Student: How can a binder cover an exposed strand and a greasy patch between helices while accommodating a rim of mixed charges? That is the problem at this site on a DUF982 domain-containing protein from Mesorhizobium.

The target sequence is: MNCDRDGSRHSSSERITPLRRCCLRSQGVAVMRDEQFDIPVTIESERIGRPLAVTRTVQAASLLVDKWPDEKRGPKYRAALKAMMDAMEQRRAVGSARRAFAAAAKEADVFVREGRH

The starting nanobody is: QVQLVESGGGLVQAGGSLRLSCAASGITVSDYLMAWYRQDPGKQRALVARISRRGRTDYDDSVKGRFTISRDNAKNTVHLQMNSLKPEDTAVYYCNAADFRRYLFYWGQGTQVTVSS

Folding the sequences together gives this model.
């Protein structure tokens, strides 16, 4: 849902895209921007037993919220979650959020690498 | 349609307490990452507290030990107990739900908290 910022534009377009437009974009709903990282961050969980390449902002945020071990939620974890939420609201660069996520993975001792080999 | 309605704001003297409530309809609060944010005039919204689907809580450092987020599943409501209030806690407080499946944030309309010296 994303409406326009400005209903103004109309142009000819009356073409309405499915997500945008109207005054219905009041304060009730905003879109999470799921953007791809410039390079993947690969982590490895003992529970899964295989490396997992994390490549997108919503994926990273979901892992931090739902899958991160309690005893590993230190200062870098909190910074990474904040950075991902900010990036999903377009208030922070995706690369900066990715680096914060990588630091949280190192803090949790699940970091494997940044980039592809 | 999802609605989040905040209440419980008001004017209070420094050192006092307030309890904010967020009544939800159109979602079940225990199925979502729920949060309180606050916004000072001229600034962007900032996280105050968050509670996950499994009940884990996280707080901004400036409110740890003074604020407690909680959830009442029977009433489909999230609360923020705010103790030891300071003038810098003055802000509009917003309830938020994050829907990682639909890539949406849901926001309430906010409740004003004013803490006087």
């Amino acid at each position: 849902m994303n409406c326009d910022r400005d209903g103004s534009r109309h142009s000819s377009s009356e073409r309405i895209t499915p997500l945008r437009r109207c005054c219905l974009r009041s304060q009730g709903v905003a879109v999470m921007r799921d953007e791809q990282f410039d390079i993947p961050v690969t982590i490895e969980s003992e529970r899964i037993g295989r490396p997992l390449a994390v490549t997108r902002t919503v994926q990273a945020a979901s892992l931090l919220v739902d899958k991160w071990p309690d005893e590993k939620r230190g200062p870098k974890y909190r910074a990474a979650l904040k950075a991902m939420m900010d990036a999903m609201e377009q208030r922070r660069a995706v690369g900066s959020a990715r680096r914060a996520f990588a630091a949280a993975a190192k803090e949790a001792d699940v970091f494997v690498r940044e980039g592809r080999h | 349609q999802v609605q989040l309605v905040e209440s419980g704001g008001g004017l209070v003297q420094a050192g006092g307490s307030l309890r904010l409530s967020c009544a939800a309809s159109g979602i079940t609060v225990s199925d979502y990452l729920m949060a309180w944010y606050r916004q000072d005039p001229g600034k962007q919204r900032a996280l105050v507290a968050r509670i996950s689907r499994r009940g884990r809580t996280d707080y901004d450092d400036s409110v740890k030990g003074r604020f407690t987020i909680s959830r009442d599943n029977a009433k489909n409501t999230v609360h923020l107990q705010m103790n030891s209030l300071k003038p810098e806690d003055t802000a509009v407080y917003y309830c938020n739900a994050a829907d990682f499946r639909r890539y949406l944030f849901y926001w309430g309309q906010g409740t004003q908290v004013t803490v006087s010296s």

Tutor: It means matching backbone hydrogen bonds, shape and charge together. No binder here has been made or tested; all structures and outcomes are predictions. Numbering is sequential along each chain, with no antibody scheme.

Student: In the binder's CDR3, F100 contacts target M32, A61, V65 and M85, while F105 contacts M32, M85, M88 and E89 and pairs backbones with A30. What do F100Y and F105L together do to binding?

Tutor: Predicted binding becomes far weaker, so the starting design stays. No reliable pose emerges. Adding a hydroxyl and removing a ring may both disturb the hydrophobic fit.

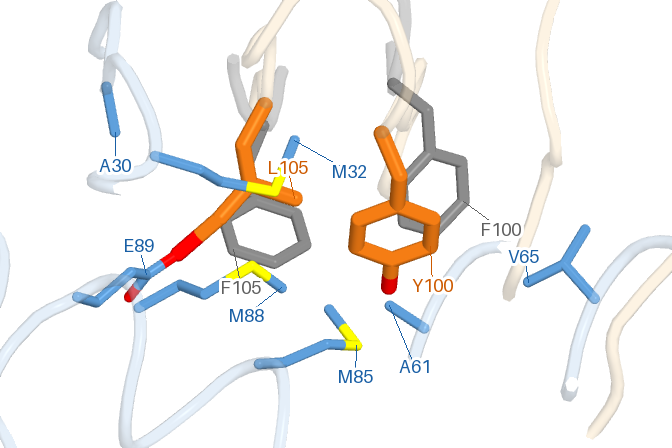
F100Y and F105L near target M32, V65, M85 and M88, with old side chains gray, new ones orange and target residues blue. Here and below, any dashes link polar atoms that lie close in one sampled model; some don't hold up in repeat predictions, and the text doesn't count them.

Student: Binder Y106 rests on target V29. Would Y106L with F100Y be a stronger or weaker candidate?

Tutor: Far weaker, the prediction suggests, again without a trustworthy pose. Suspicion falls on the shared F100Y, though neither trial isolates it.

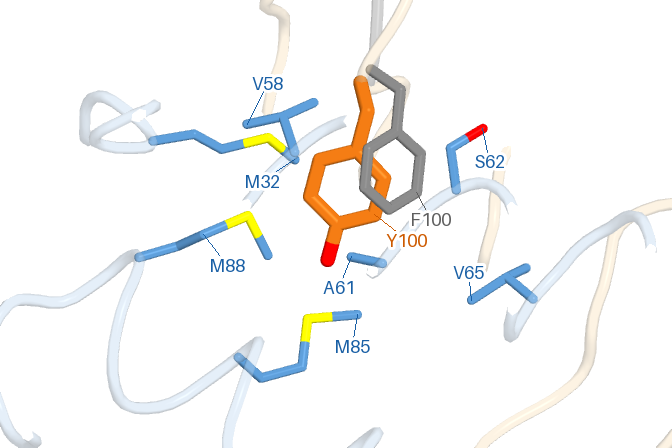
F100Y laid onto the earlier design's pose, near target M32, A61, V65 and M85.

Student: Binder Y103 touches target D34 and V58 and pairs backbones with M32; binder L104 lies against V29 and V31. What would you anticipate from Y103F with L104T?

Tutor: A large predicted decline, with no dependable placement. Threonine may cover the valines poorly, and the lost hydroxyl may matter beside the aspartate.

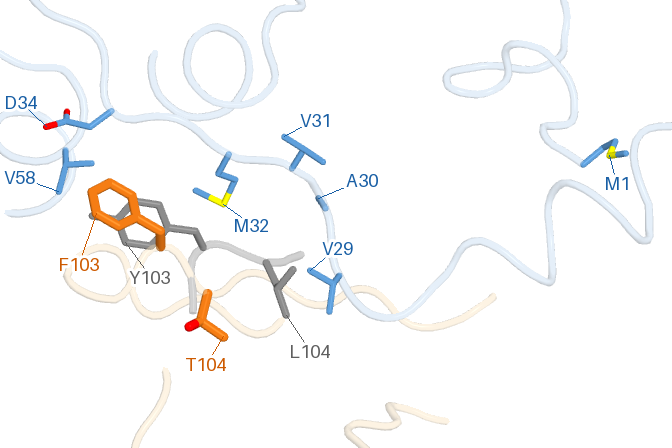
Y103F and L104T with target V29, V31, M32, D34 and V58.

Student: Binder S52, in CDR2, has no lasting target contact. How does S52N, with Y103H beside target D34, alter recognition?

Tutor: Predicted recognition improves, making this the best design so far. H103 keeps the tyrosine's contacts, and N52 only grazes target V65 and R73, so the contacts do not explain the gain.

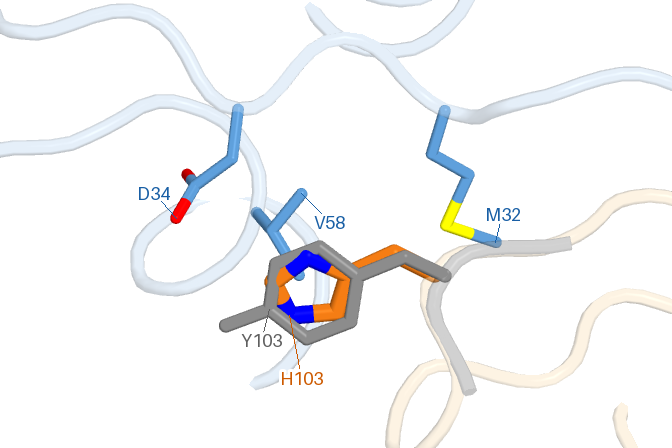
Y103H with target M32, D34 and V58.

Student: At those same positions, I'm considering ordering N52R with H103Q. Does it bind better or worse?

Tutor: Worse; predicted binding drops. R52 hydrogen-bonds to target Y77 but approaches positive R73. Q103 keeps the backbone bond but loses target D34. Repulsion or that lost contact could be responsible.

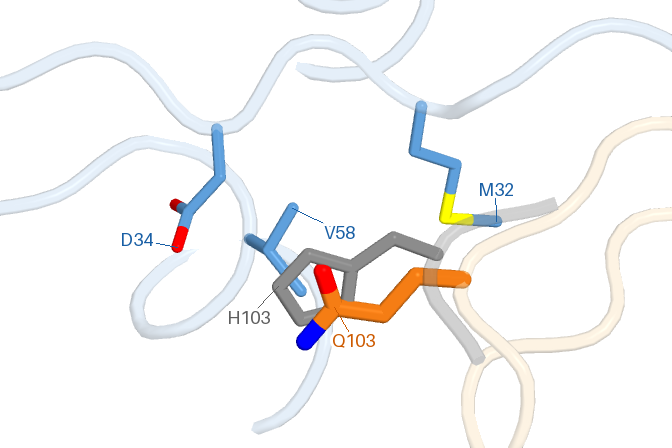
H103Q with target M32, D34 and V58.

Student: Binder R53 forms a salt bridge with target D66, and F100 now also touches target S62. Would R53K with F100Y make the binder better?

Tutor: Probably not; it looks far worse. K53 hardly reaches D66. Y100 touches target V58 but loses V65 and M85, suggesting that the hydroxyl displaces the ring from its hydrophobic seat. The lost bridge may contribute too.

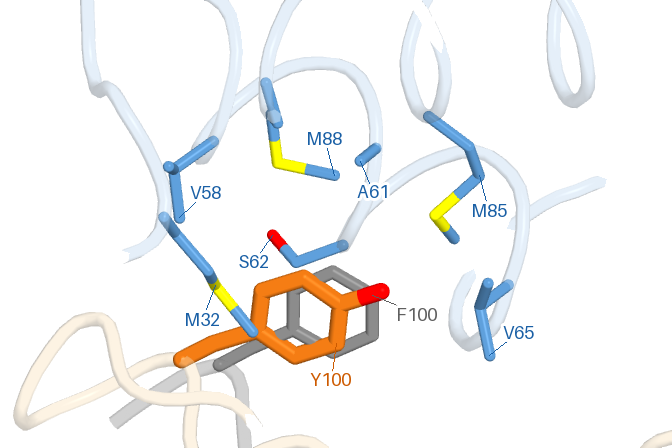
F100Y with target M32, V58, A61, S62, V65 and M85.

Student: Binder R54 has no steady partner, and H103 still touches target M32, D34 and V58. What consequence do R54K and H103K have?

Tutor: Modelled binding becomes stronger, and both replacements carry forward. K103 keeps those contacts, lies along M32 and adds a salt bridge to D34. K54 bridges to target D70, though near positive R47. Either new charge pair could explain the gain.

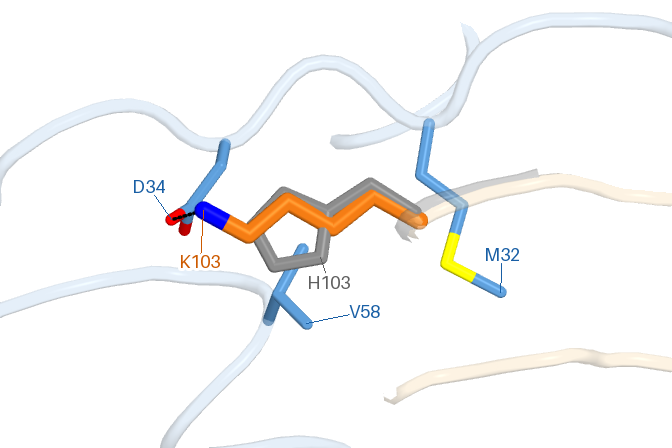
H103K with target M32, D34 and V58.

Student: With binder R53 bridging to target D66 and Y106 on target V29, would R53P plus Y106D be a stronger or weaker candidate?

Tutor: Weaker, by the prediction. P53 loses the bridge and merely brushes target V65, while D106 scarcely meets G28 and V29. Proline offers no charge and aspartate suits a valine poorly, so both may cost something.

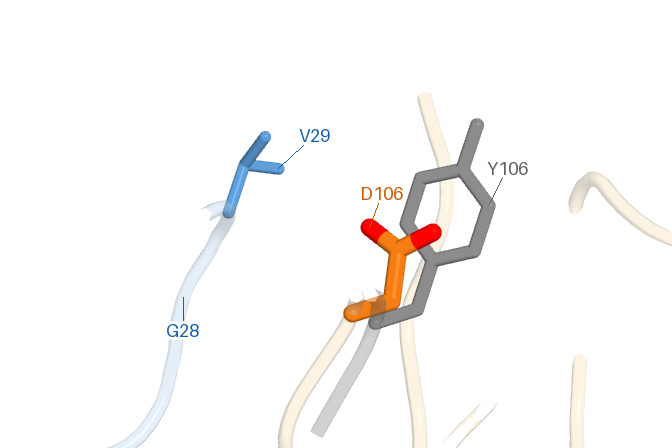
Y106D with target G28 and V29.

Student: Binder R56 hydrogen-bonds to the backbone of target D70 and lies against like-charged R73. L104 covers target V29 and V31. What would you expect from R56F with L104F?

Tutor: Essentially no predicted change, so neither is kept. F56 rests against D70 and R73, and F104 covers both valines. Relief from repulsion may offset the lost hydrogen bond.

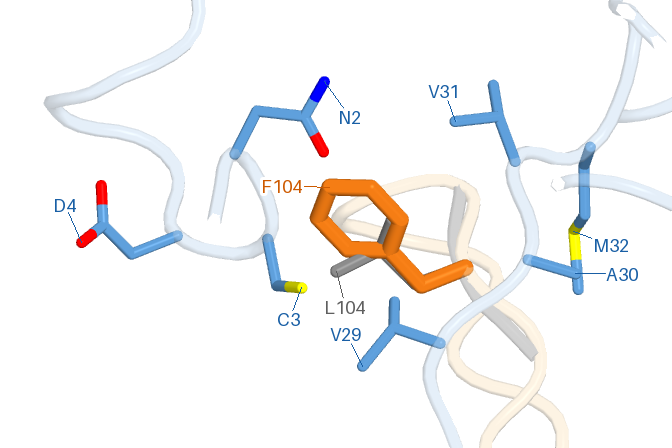
L104F near target V29 and V31, with the old binder laid onto the new pose.

Student: Binder F100 now spans target M32, V58, A61, S62, V65 and M85. How does F100V, with L104I over the two strand valines, alter recognition?

Tutor: Predicted recognition worsens. V100 loses V58, V65 and M85, and I104 loses target V31. These beta-branched side chains probably cover too little, despite new contacts from the binder's framework to target E89.

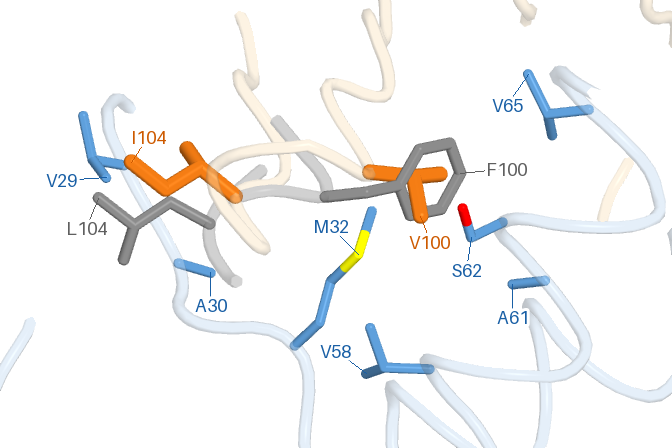
F100V and L104I with target V29, M32, V58, A61, S62 and V65.

Student: Binder D99 only skims target M32, and Y106 sits on V29. If I order D99S with Y106M, should I expect better or worse binding?

Tutor: Neither; it is predicted to be about the same, and the best design so far stands. S99 still skims M32 and M106 covers V29, suggesting that this contact does not require a ring.

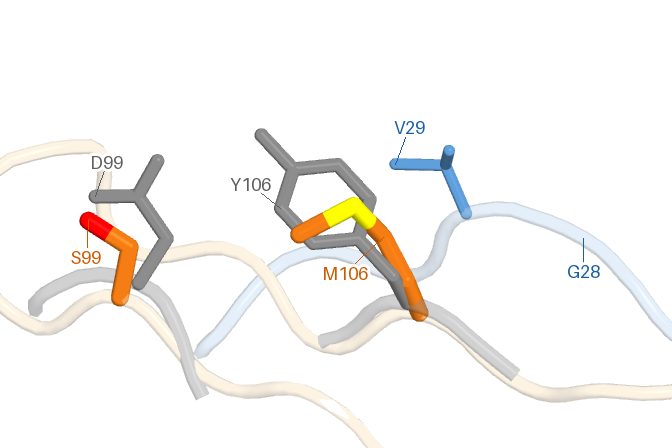
Y106M and D99S with target G28 and V29.

Student: Binder D58 lightly touches target Y77, while R56 remains against target D70 and R73. Would R56Y with D58E make the binder better?

Tutor: Probably, yes, and both join the best design so far. Y56 lies against R73, and the longer E58 reaches target R78. A neutral ring may suit the neighbouring arginine, but the earlier pair containing R56F brings no gain, so the credit stays unassigned.

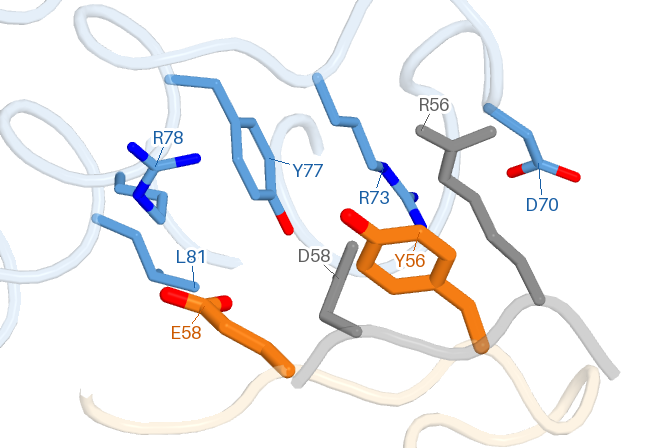
R56Y and D58E with target D70, R73, Y77 and R78.

Student: With those residues against target R73 and R78, what do Y56E and the reversion E58D do to binding?

Tutor: Computed binding becomes weaker, although both form salt bridges with those arginines. E56 also approaches negative target D70, and binder N52 loses a hydrogen bond to the backbone of target V65. Those costs may outweigh the bridges.

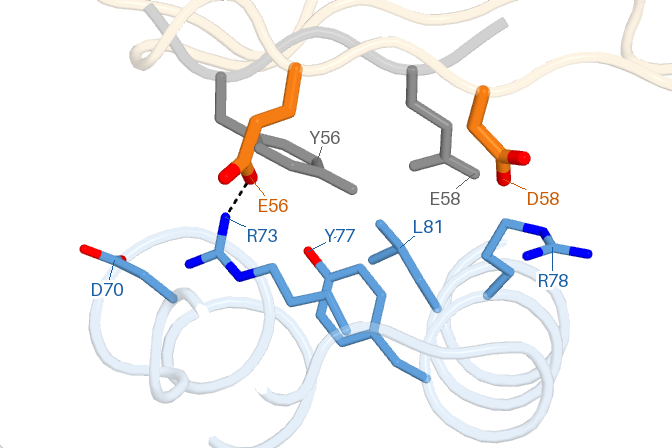
Y56E and E58D with target D70, R73, Y77 and R78.

Student: Binder D99 still grazes target M32, and L104 covers V29 and V31. Is D99Y with L104G a stronger or weaker candidate?

Tutor: Far weaker, it seems, with no credible predicted pose. Glycine removes the side chain covering the valines and may loosen the loop; the bulky tyrosine could also interfere.

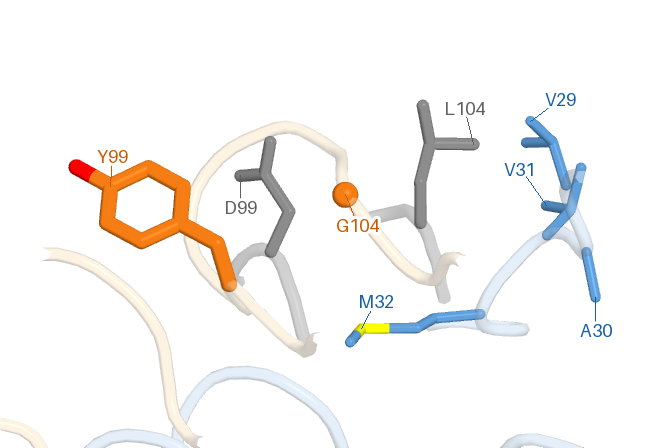
L104G and D99Y laid onto the earlier design's pose, near target V29, V31 and M32.

Student: Binder F105 meets target M32, M85, M88 and E89, with Y106 on target V29. What would you anticipate from F105M with Y106W?

Tutor: A large decline in predicted binding. M105 keeps the backbone bond to target A30 but loses M85 and M88, while W106 still meets V29. The lost methionine packing is a plausible cause.

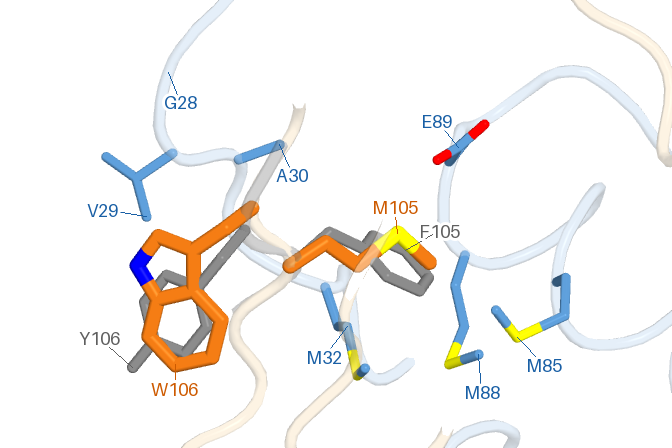
F105M and Y106W with target V29, A30, M32, M85 and M88.

Student: How does recognition change with Y56R, against target R73, and F105W, among those methionines?

Tutor: Predicted recognition is about unchanged, so neither is adopted. W105 keeps the phenylalanine's contacts and adds packing against target A30 and V31. R56 touches target D70 but restores the like charge near R73. A larger ring seems to fit, though opposing effects could cancel.

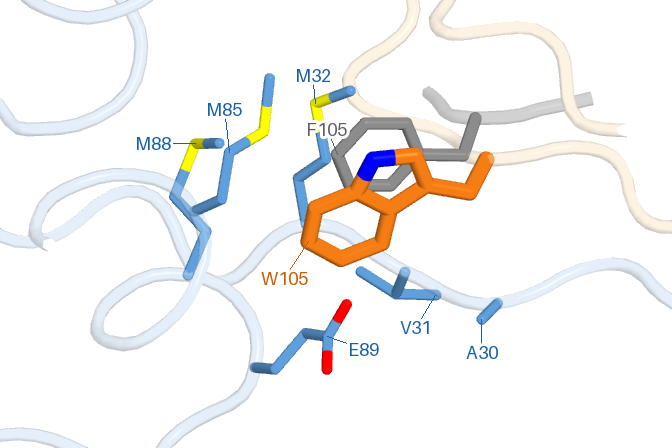
F105W with target A30, V31, M32, M85, M88 and E89.

Student: Binder F100 and F105 both rest on target M32 and M85. Would F100Y with F105E make the binder better?

Tutor: Probably not; it looks far worse, and no convincing pose emerges. A carboxylate among methionines would likely shed water without compensation, and the added hydroxyl may compound that.

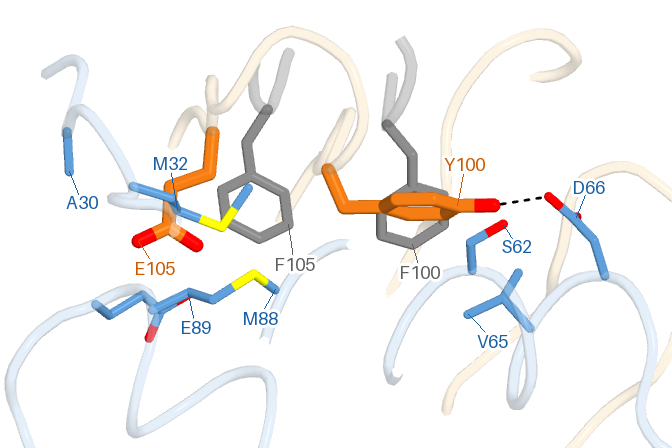
F100Y and F105E with target M32, V65, M88 and E89.

Student: Which design is best overall?

Tutor: The one carrying S52N, R54K, R56Y, D58E and Y103K. It is predicted to be far better than the start, with a confidently modelled interface.

Its sequence is: QVQLVESGGGLVQAGGSLRLSCAASGITVSDYLMAWYRQDPGKQRALVARINRKGYTEYDDSVKGRFTISRDNAKNTVHLQMNSLKPEDTAVYYCNAADFRRKLFYWGQGTQVTVSS

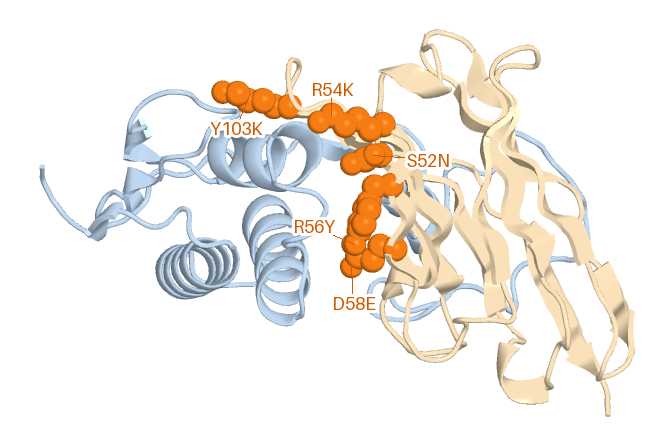
The final complex, with the target pale blue, the binder pale orange and side chains changed from the start as orange spheres.

Student: So what does this target want from a binder?

Tutor: The predictions favor a binder whose backbone at 103, 105 and 107 pairs with target M32, A30 and G28, while rings at 100 and 105 cover the patch around target M32 and M85. Phenylalanine suits both, and tryptophan appears tolerated at 105. Over the target's strand valines, they favor leucine or phenylalanine at 104 and tyrosine or methionine at 106.

At the rim, they favor binder K103 beside target D34, R53 beside target D66, N52 at the backbone of target V65, and Y56 and E58 against target R73 and R78.

They disfavor variants with tyrosine or valine at 100, nonaromatic residues at 105, reduced cover over the valines, or a broken bridge to target D66. Extra salt bridges do not guarantee a gain where both charges lie close together. Because every trial pairs two replacements, each single-position preference remains an inference.